# Antibody Fv variants against a bacterial plasmid stabilization protein

The starting design is an antibody Fv that sits mainly on helices of its target, a bacterial plasmid stabilization protein. All structures and binding outcomes here are computed predictions rather than experimental measurements.

Target sequence: MNWQVRYTKTFYKELAKIPEKVRQQIEEFAFGYTTKENPFGAGKVEKLKGYDDFYKVRFGSYRLGLRIDQENQVIEFRRVRHRQDIYRKFP

Starting design: VH: QVQLVQSGAEVKKPGASVKVSCKAFGYIFTNDTIHWVRQAPGQGLEWVGWILLHYGFTNYAQKFQGRVTMTRDTSISTAYMELSRLRSDDTAVYYCARADPLTRLFDIWGQGTMVTVSS VL: DIQMTQSPSSVSASVGDRVTIACRASESINNRLNWYQQRPGKAPQLLIYAASNLQSGVPSRFSGSGSGTDFTLTINSLQPEDFATYYCQQALRVRPTFGGGTKLEIK

Here is the predicted structure of the unmutated complex.
Amino acid sequence: MNWQVRYTKTFYKELAKIPEKVRQQIEEFAFGYTTKENPFGAGKVEKLKGYDDFYKVRFGSYRLGLRIDQENQVIEFRRVRHRQDIYRKFP
Amino acid sequence: QVQLVQSGAEVKKPGASVKVSCKAFGYIFTNDTIHWVRQAPGQGLEWVGWILLHYGFTNYAQKFQGRVTMTRDTSISTAYMELSRLRSDDTAVYYCARADPLTRLFDIWGQGTMVTVSS
Amino acid sequence: DIQMTQSPSSVSASVGDRVTIACRASESINNRLNWYQQRPGKAPQLLIYAASNLQSGVPSRFSGSGSGTDFTLTINSLQPEDFATYYCQQALRVRPTFGGGTKLEIK
């Protein structure tokens, strides 16, 4: 079973600013083989309260914002920012 | 159908920089990555880093952090690797290779570029 | 990083022989292991992906097996064109790593 993975331009710009150690952890999730097989398999994906298709993943003080369309099996990496900042612009 | 063609051999002195090009032919620009892998004479393969062609996002091996810069020019389907502050142990054949970012399967390789660093 | 250890570092064999090359990962990589063949003076070429799948155009005398940490590449009925160095590569992590290579010499 293969999920379609999409990455926004904003995600790449924000990822490039993340400190190296935590950036590597985010990269393994975002670009790793297991995400294409099953993004929920690691149990790290949390649904955003009040939204049907928006999710987050925690990486230390950073948050990864996702849109997941389960019907079409699409996961979109939208934002990655410090936890204090992400919810001003995500979703 | 995809072919990667690299720039020609280079001879450099210690302390100099080198920039190797890797031009794609038959390429449809996608989420593919270009990896750079080097091989010193008589030695194995050593990964240098990769660049995502679409957005220019890069990832470098720790050994090369601060000395390597990978770029691309999408208008001519060309990736570049620049290595600075060269030393004699940077003498190697430098390969570019195409890979799917998820599988990291290197299915198309360039012919290699010999970089010789000698006093 | 995941360390990849190949053995033997070199082997001499005759045309028609069966040759087995081992690759061990420092931690489980499931089946995310690729094999490359590098003929003298040439770029590496993909031989096997995901431990056991032959790349298009690779002769059926090549096979791969293993999962987890221990993997093998087998060449049945060695041919003169199989004189090359073989590399394994883990594809589990975003940053790939290669084994040290196994040089196959034909006597």
């Amino acid at each position: 079973m293969n999920w379609q993975v999409r990455y926004t331009k904003t995600f790449y710009k924000e990822l490039a600013k993340i400190p190296e150690k935590v950036r590597q952890q985010i990269e393994e999730f975002a670009f790793g083989y297991t995400t294409k097989e099953n993004p929920f398999g690691a149990g790290k994906v949390e649904k955003l309260k009040g939204y049907d298709d928006f999710y987050k993943v925690r990486f230390g003080s950073y948050r990864l914002g996702l849109r997941i369309d389960q019907e079409n099996q699409v996961i979109e990496f939208r934002r990655v920012r410090h936890r204090q900042d992400i919810y001003r612009k995500f979703p | 159908q995809v072919q990667l063609v690299q720039s020609g051999a280079e001879v450099k002195k210690p302390g100099a920089s080198v920039k190797v090009s890797c031009k794609a032919f038959g390429y449809i620009f996608t989420n593919d990555t270009i990896h750079w892998v080097r091989q010193a004479p008589g030695q194995g393969l050593e990964w240098v880093g990769w660049i995502l062609l679409h957005y220019g996002f890069t990832n470098y091996a720790q050994k090369f952090q601060g000395r390597v810069t990978m770029t691309r020019d999408t208008s001519i389907s060309t990736a570049y690797m620049e290595l600075s502050r060269l030393r004699s142990d940077d003498t190697a054949v430098y390969y570019c290779a195409r890979a799917d970012p998820l599988t990291r399967l290197f299915d198309i390789w360039g012919q290699g570029t010999m970089v010789t660093v000698s006093s | 990083d995941i360390q990849m250890t190949q053995s033997p570092s070199s082997v001499s064999a005759s045309v028609g022989d069966r040759v087995t090359i081992a690759c061990r990962a420092s931690e489980s990589i499931n089946n995310r292991l690729n094999w490359y063949q590098q003929r003298p003076g040439k770029a590496p070429q993909l031989l096997i992906y995901a431990a056991s799948n032959l790349q298009s155009g690779v002769p059926s005398r090549f096979s791969g097996s293993g999962s987890g940490t221990d993997f093998t590449l087998t060449i049945n009925s060695l041919q003169p064109e199989d004189f090359a160095t073989y590399y394994c590569q883990q594809a589990l992590r975003v940053r790939p790593t290669f084994g040290g290579g196994t040089k196959l010499e034909i006597k």

Numbering is sequential along each chain. Binder residues are marked heavy or light, and unmarked residues belong to the target.

Heavy CDR-H2 covers Tyr12 and reaches Arg23 and Glu27, while heavy Trp50 and CDR-H3 meet at Phe31. Light CDR-L1 touches Tyr33, and light CDR-L3 runs along Glu20, Gln24 and Glu28. Each round modifies the reference, the best design so far, and is compared with it.

## Round 1: heavy Y55F, light R32L

Heavy Tyr55 rests against Lys9 and Tyr12. Light Arg32 packs against Tyr33, hydrogen-bonds to it and forms a salt bridge with Glu37. With these substitutions, the binder is predicted to bind about as strongly, and the reference stands.

Both new side chains keep the packing, so the heavy Tyr55 hydroxyl and the polar bonds of light Arg32 appear dispensable.

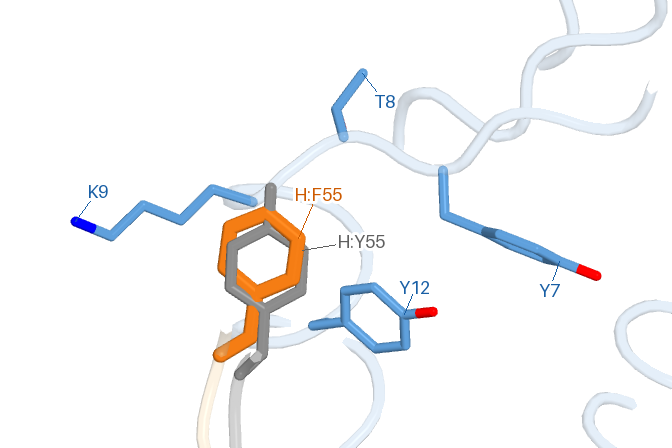
Heavy Y55F beside Tyr7, Lys9 and Tyr12, with the old side chain gray, the new one orange and target residues blue. Dashes in these pictures mark polar contacts in a single prediction; a bond that most other predictions lack is treated as absent in the text.

## Round 2: heavy L52F/R104Y, light R32V

Heavy Leu52 touches Tyr12, heavy Arg104 hydrogen-bonds to the Phe31 backbone, and light Arg32 engages Tyr33 and Glu37. The variant loses much of its predicted affinity and is dropped.

No reliable pose emerges. Crowding at Tyr12 or loss of the backbone bond could be responsible.

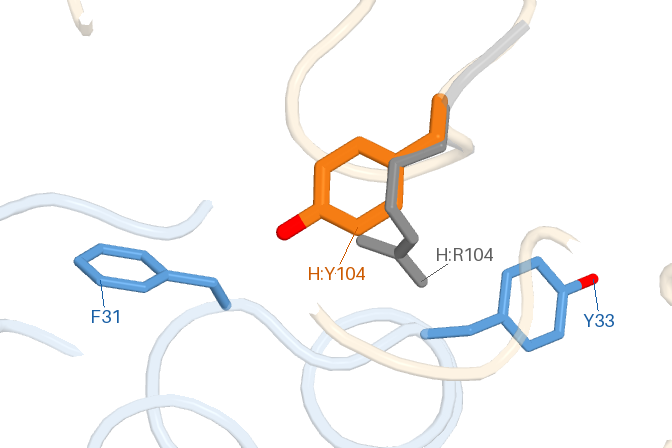
Heavy R104Y, overlaid on the reference pose, near Phe31 and Tyr33.

## Round 3: heavy R104E, light R32W

These arginines contact the Phe31 backbone (heavy) and Tyr33 and Glu37 (light). Were the binder to take on both substitutions, the expected result would be a large loss of binding, so neither is kept.

The binding geometry is uncertain. Glutamate cannot donate arginine's hydrogen bond, though tryptophan's bulk may also matter.

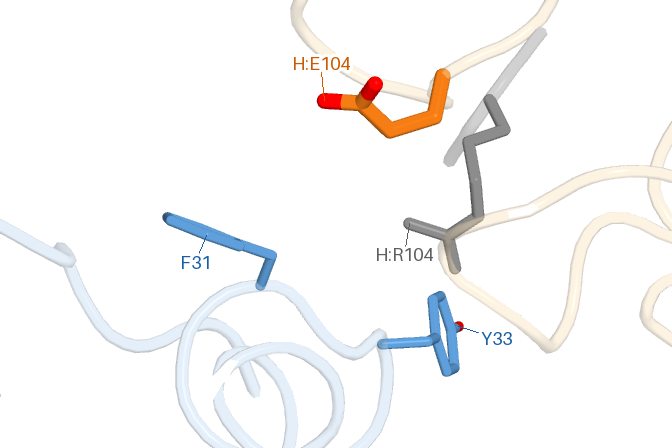
Heavy R104E, overlaid on the reference pose, near Phe31 and Tyr33.

## Round 4: heavy N59D/R104Y

Heavy Asn59 hydrogen-bonds to Glu27, and heavy Arg104 to the Phe31 backbone. This variant is expected to show far weaker binding than the reference, which stays.

Its contacts cannot be assigned reliably. Aspartate may repel Glu27, and every variant lacking heavy Arg104 has fared badly, although none changes it alone.

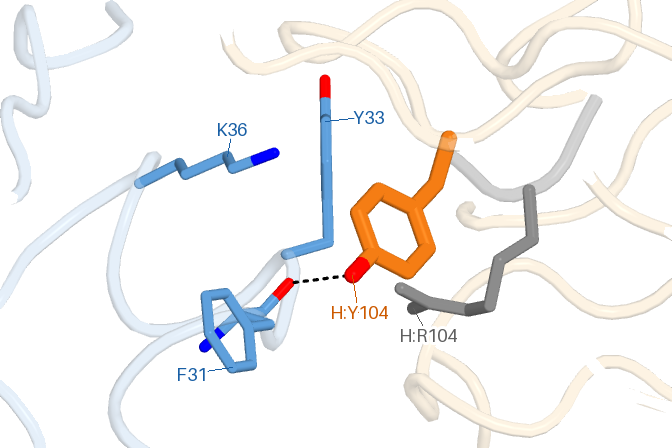
Heavy R104Y with Phe31, Tyr33 and Lys36.

## Round 5: heavy T58D/P101L, light R32F

The heavy Thr58 backbone bonds to Arg23, heavy Pro101 only grazes Phe31, and light Arg32 meets Tyr33 and Glu37. Predicted binding goes up sharply, and this variant becomes the reference.

Heavy Leu101 now packs against Phe31, and neighboring heavy Leu102 reaches Tyr7. Heavy Asp58 keeps the backbone bond, while light Phe32 lies against Tyr33. Better burial of the target's aromatic rings is a plausible cause, but the three effects are not separated.

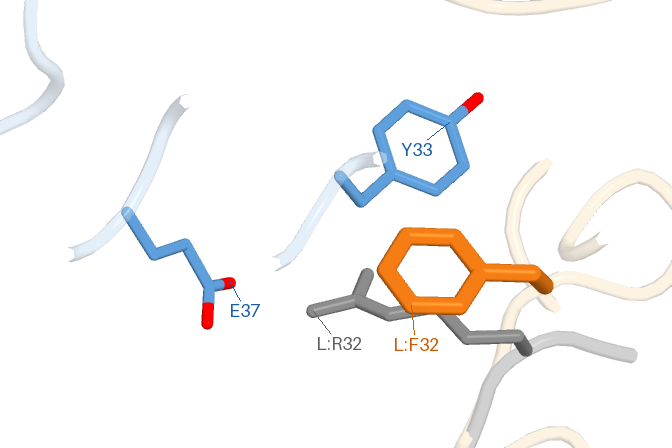
Light R32F with Tyr33 and Glu37.

## Round 6: heavy Y55F/L101D, light F32L

Heavy Tyr55 contacts Lys9 and Tyr12, heavy Leu101 contacts Phe31, and light Phe32 contacts Tyr33. If altered this way, the binder is predicted to bind far less strongly, so the reference holds.

There is no trustworthy pose. Round 1 tolerates the other two new residues, which suggests that a charge beside Phe31 is costly.

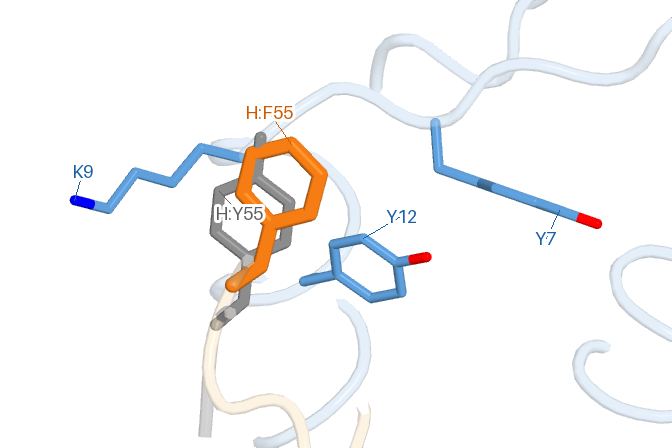
Heavy Y55F with Tyr7, Lys9 and Tyr12.

## Round 7: heavy N59Y, light R93Y

Heavy Asn59 bonds to Glu27, and light Arg93 lies against Glu28. The variant loses a great deal of modelled affinity and is set aside.

It cannot be placed with confidence. The rings may fit this acidic stretch poorly, where an amide and a flexible cation are natural partners.

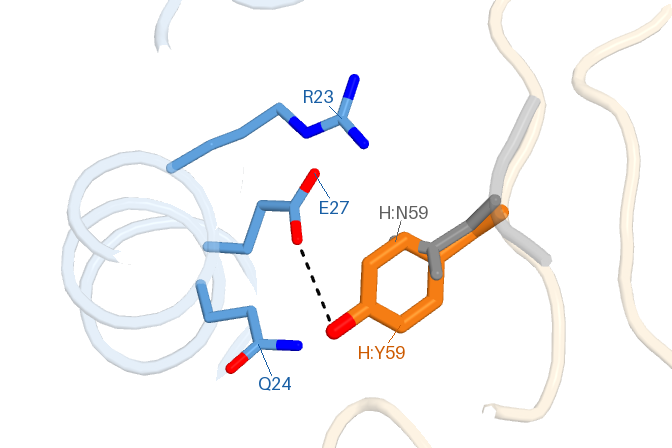
Heavy N59Y with Arg23, Gln24 and Glu27.

## Round 8: heavy D58T/L101V, light R93K

Heavy Asp58 bonds to Arg23, heavy Leu101 touches Phe31, and light Arg93 touches Glu28. Were the binder to adopt all three substitutions, computed binding would hardly change, so the reference remains.

These contacts all persist, while heavy Trp50 gains packing against Phe31 and heavy Leu102 leaves Tyr7. Valine stays hydrophobic, lysine stays positive, and heavy position 58 bonds through its backbone, which probably explains the tolerance.

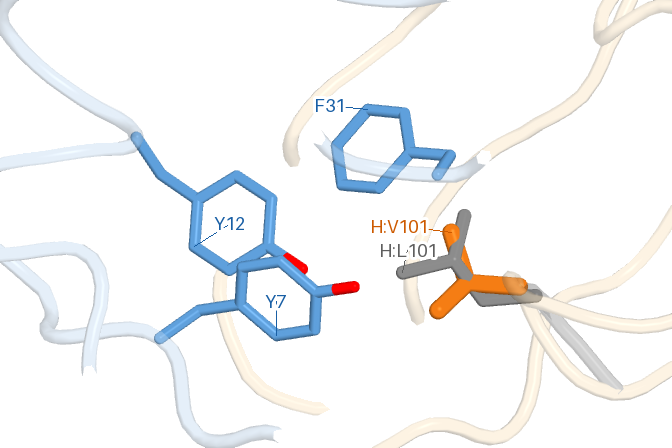
Heavy L101V with Tyr7, Tyr12 and Phe31.

## Round 9: heavy Y55F, light F32L

Heavy Tyr55 sits against Lys9 and Tyr12, and light Phe32 against Tyr33. The variant is expected to bind on par with the reference and is not carried forward.

Both replacements preserve those contacts. Round 6 differs only by heavy L101D, which ties that large predicted loss to the aspartate.

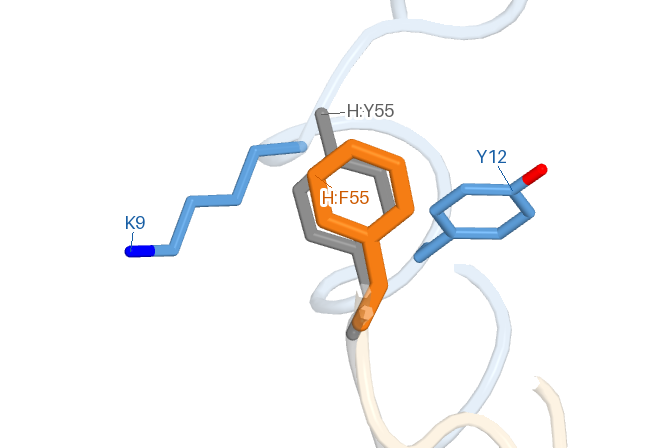
Heavy Y55F with Lys9 and Tyr12.

## Round 10: heavy L101T, light L92I/R93K

Heavy Leu101 presses on Phe31. Light Leu92 only brushes Glu28, which light Arg93 contacts more fully. Predicted binding goes down, leaving the reference in place.

Heavy Thr101 merely skims Tyr7, Tyr12 and Phe31, while light Ile92 reaches Tyr33 and light Lys93 stays on Glu28. Since similarly sized valine is tolerated, threonine's polarity is a likely cause, though light L92I may contribute.

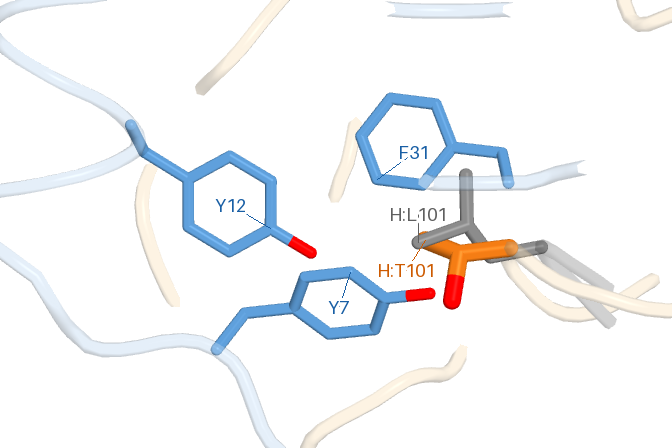
Heavy L101T with Tyr7, Tyr12 and Phe31.

## Round 11: heavy L52Y, light R93N/R95P

Heavy Leu52 touches Tyr12, light Arg93 touches Glu28, and light Arg95 forms a salt bridge with Glu20. So modified, the binder is predicted to bind much less strongly, and the variant is dropped.

No dependable pose is available. Possible causes include crowding at Tyr12, two fewer positive charges near the glutamates, and a loop distorted by proline.

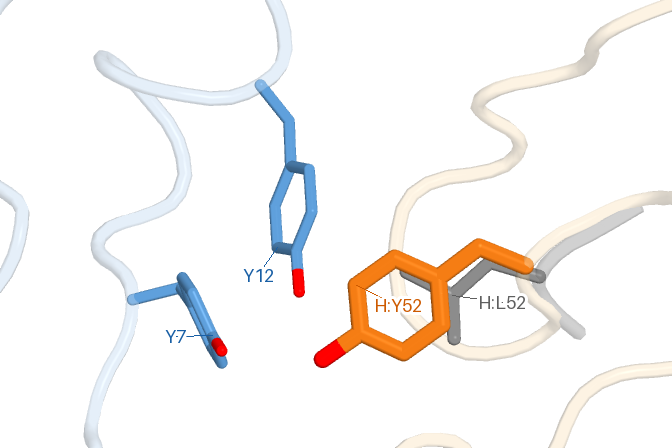
Heavy L52Y, overlaid on the reference pose, near Tyr7 and Tyr12.

## Round 12: heavy L52D, light F32N

Heavy Leu52 and light Phe32 cover Tyr12 and Tyr33, respectively. The variant suffers a large loss of computed affinity and is not kept.

Its placement is uncertain, but small polar side chains presumably cover these rings poorly.

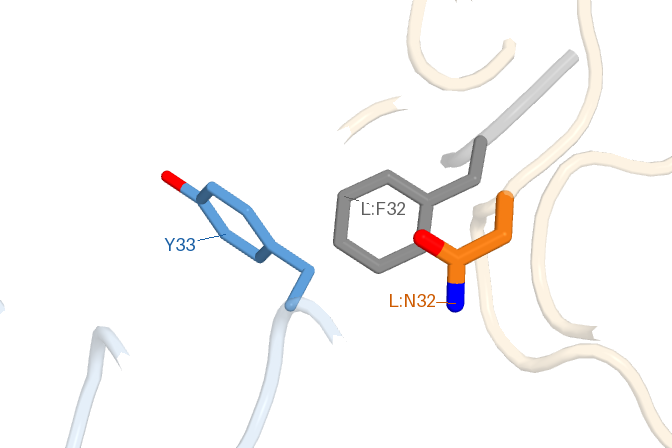
Light F32N with Tyr33.

## Round 13: heavy L52V/F57Y/L101I

Heavy Leu52 meets Tyr12, heavy Phe57 spans Tyr12, Leu15, Ala16 and Arg23, and heavy Leu101 meets Phe31. Taking on these substitutions brings a predicted improvement in binding, and the variant becomes the reference.

Heavy Val52 keeps Tyr12, heavy Tyr57 trades Arg23 for packing and a hydrogen bond with Glu27, and heavy Ile101 touches both Tyr7 and Phe31. Heavy Asn31 gains Tyr7 and a bond to the Val5 backbone, and heavy Trp50 meets Phe31. Heavy Asp58 loses Arg23, and heavy Leu102 loses Tyr7. The added hydroxyl and a closer aliphatic fit may both help.

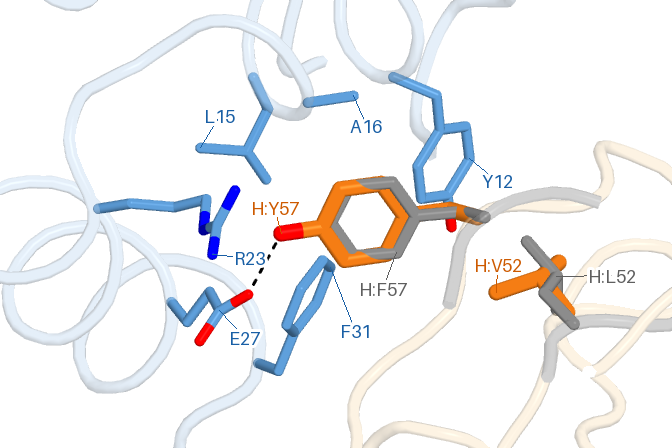
Heavy L52V/F57Y with Tyr12, Leu15, Ala16, Arg23, Glu27 and Phe31.

## Round 14: light R93G/R95K

Light Arg93 rests on Glu28, and light Arg95 pairs with Glu20. The variant is expected to show weaker binding than the reference, which is retained.

Light Gly93 scarcely reaches Glu28, and light Lys95 finds no stable partner. Lost packing and lysine's shorter reach are both plausible causes.

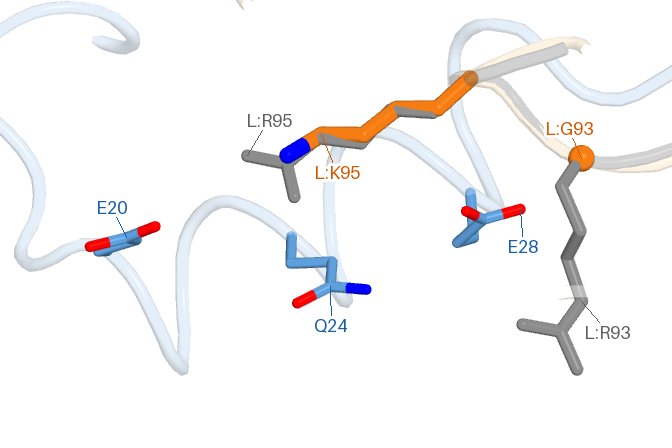
Light R93G/R95K with Glu20, Gln24 and Glu28.

## Round 15: heavy L102N, light F32L

Heavy Leu102 lies against Val5, Phe31 and Lys36, and light Phe32 against Tyr33. Modelled binding goes up, and both substitutions enter the reference.

Heavy Asn102 still touches Val5 and Lys36 and adds hydrogen bonds to Tyr7 and the Phe31 backbone. Light Leu32 stays on Tyr33. The new bonds are the likelier cause, given round 9, although heavy L102N is never tested alone.

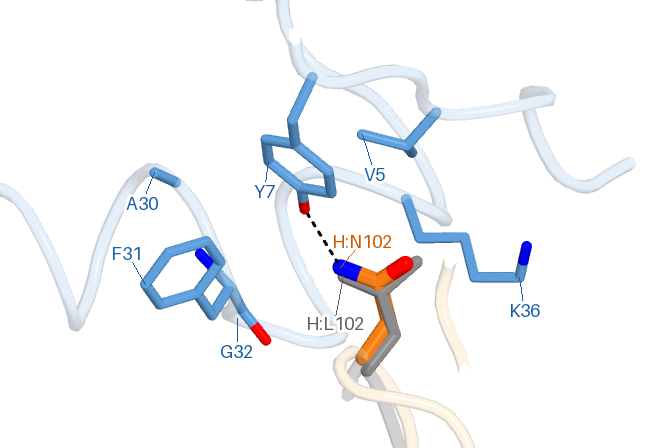
Heavy L102N with Val5, Tyr7, Phe31 and Lys36.

## Heavy L52V/F57Y/T58D/P101I/L102N, light R32L

The round 15 variant ranks best overall, with a confidently modelled interface and far stronger predicted binding than the start.

Final design: VH: QVQLVQSGAEVKKPGASVKVSCKAFGYIFTNDTIHWVRQAPGQGLEWVGWIVLHYGYDNYAQKFQGRVTMTRDTSISTAYMELSRLRSDDTAVYYCARADINTRLFDIWGQGTMVTVSS VL: DIQMTQSPSSVSASVGDRVTIACRASESINNLLNWYQQRPGKAPQLLIYAASNLQSGVPSRFSGSGSGTDFTLTINSLQPEDFATYYCQQALRVRPTFGGGTKLEIK

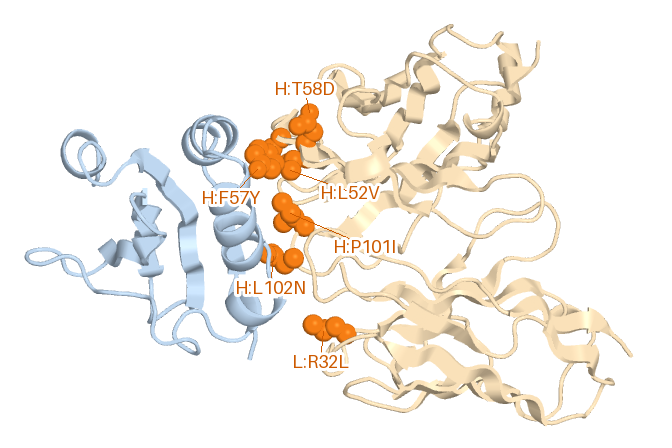
The final complex, with the target pale blue, the binder pale orange and side chains that differ from the start as orange spheres.

## What the target wants from a binder

The predictions favor hydrophobic cover for the target's aromatic rings: heavy Trp50 and isoleucine, leucine or valine at heavy 101 for Phe31, a compact aliphatic residue at heavy 52 and a ring at heavy 55 for Tyr12. Tyr33 is less selective, accepting leucine, phenylalanine or arginine at light 32.

Around this core they favor hydrogen bonds, from heavy Tyr57 and heavy Asn59 to Glu27, heavy Asn102 and heavy Arg104 to the Phe31 backbone, heavy Asn31 to the Val5 backbone, and the light Val94 backbone to Glu28. A long positive side chain suits light 93, and arginine appears the safer choice at light 95, although its salt bridge is absent from the final model.

The clearest thing to avoid is aspartate at heavy 101. Combined substitutions also argue against threonine there, aromatic or acidic residues at heavy 52 and 59, and replacing heavy Arg104.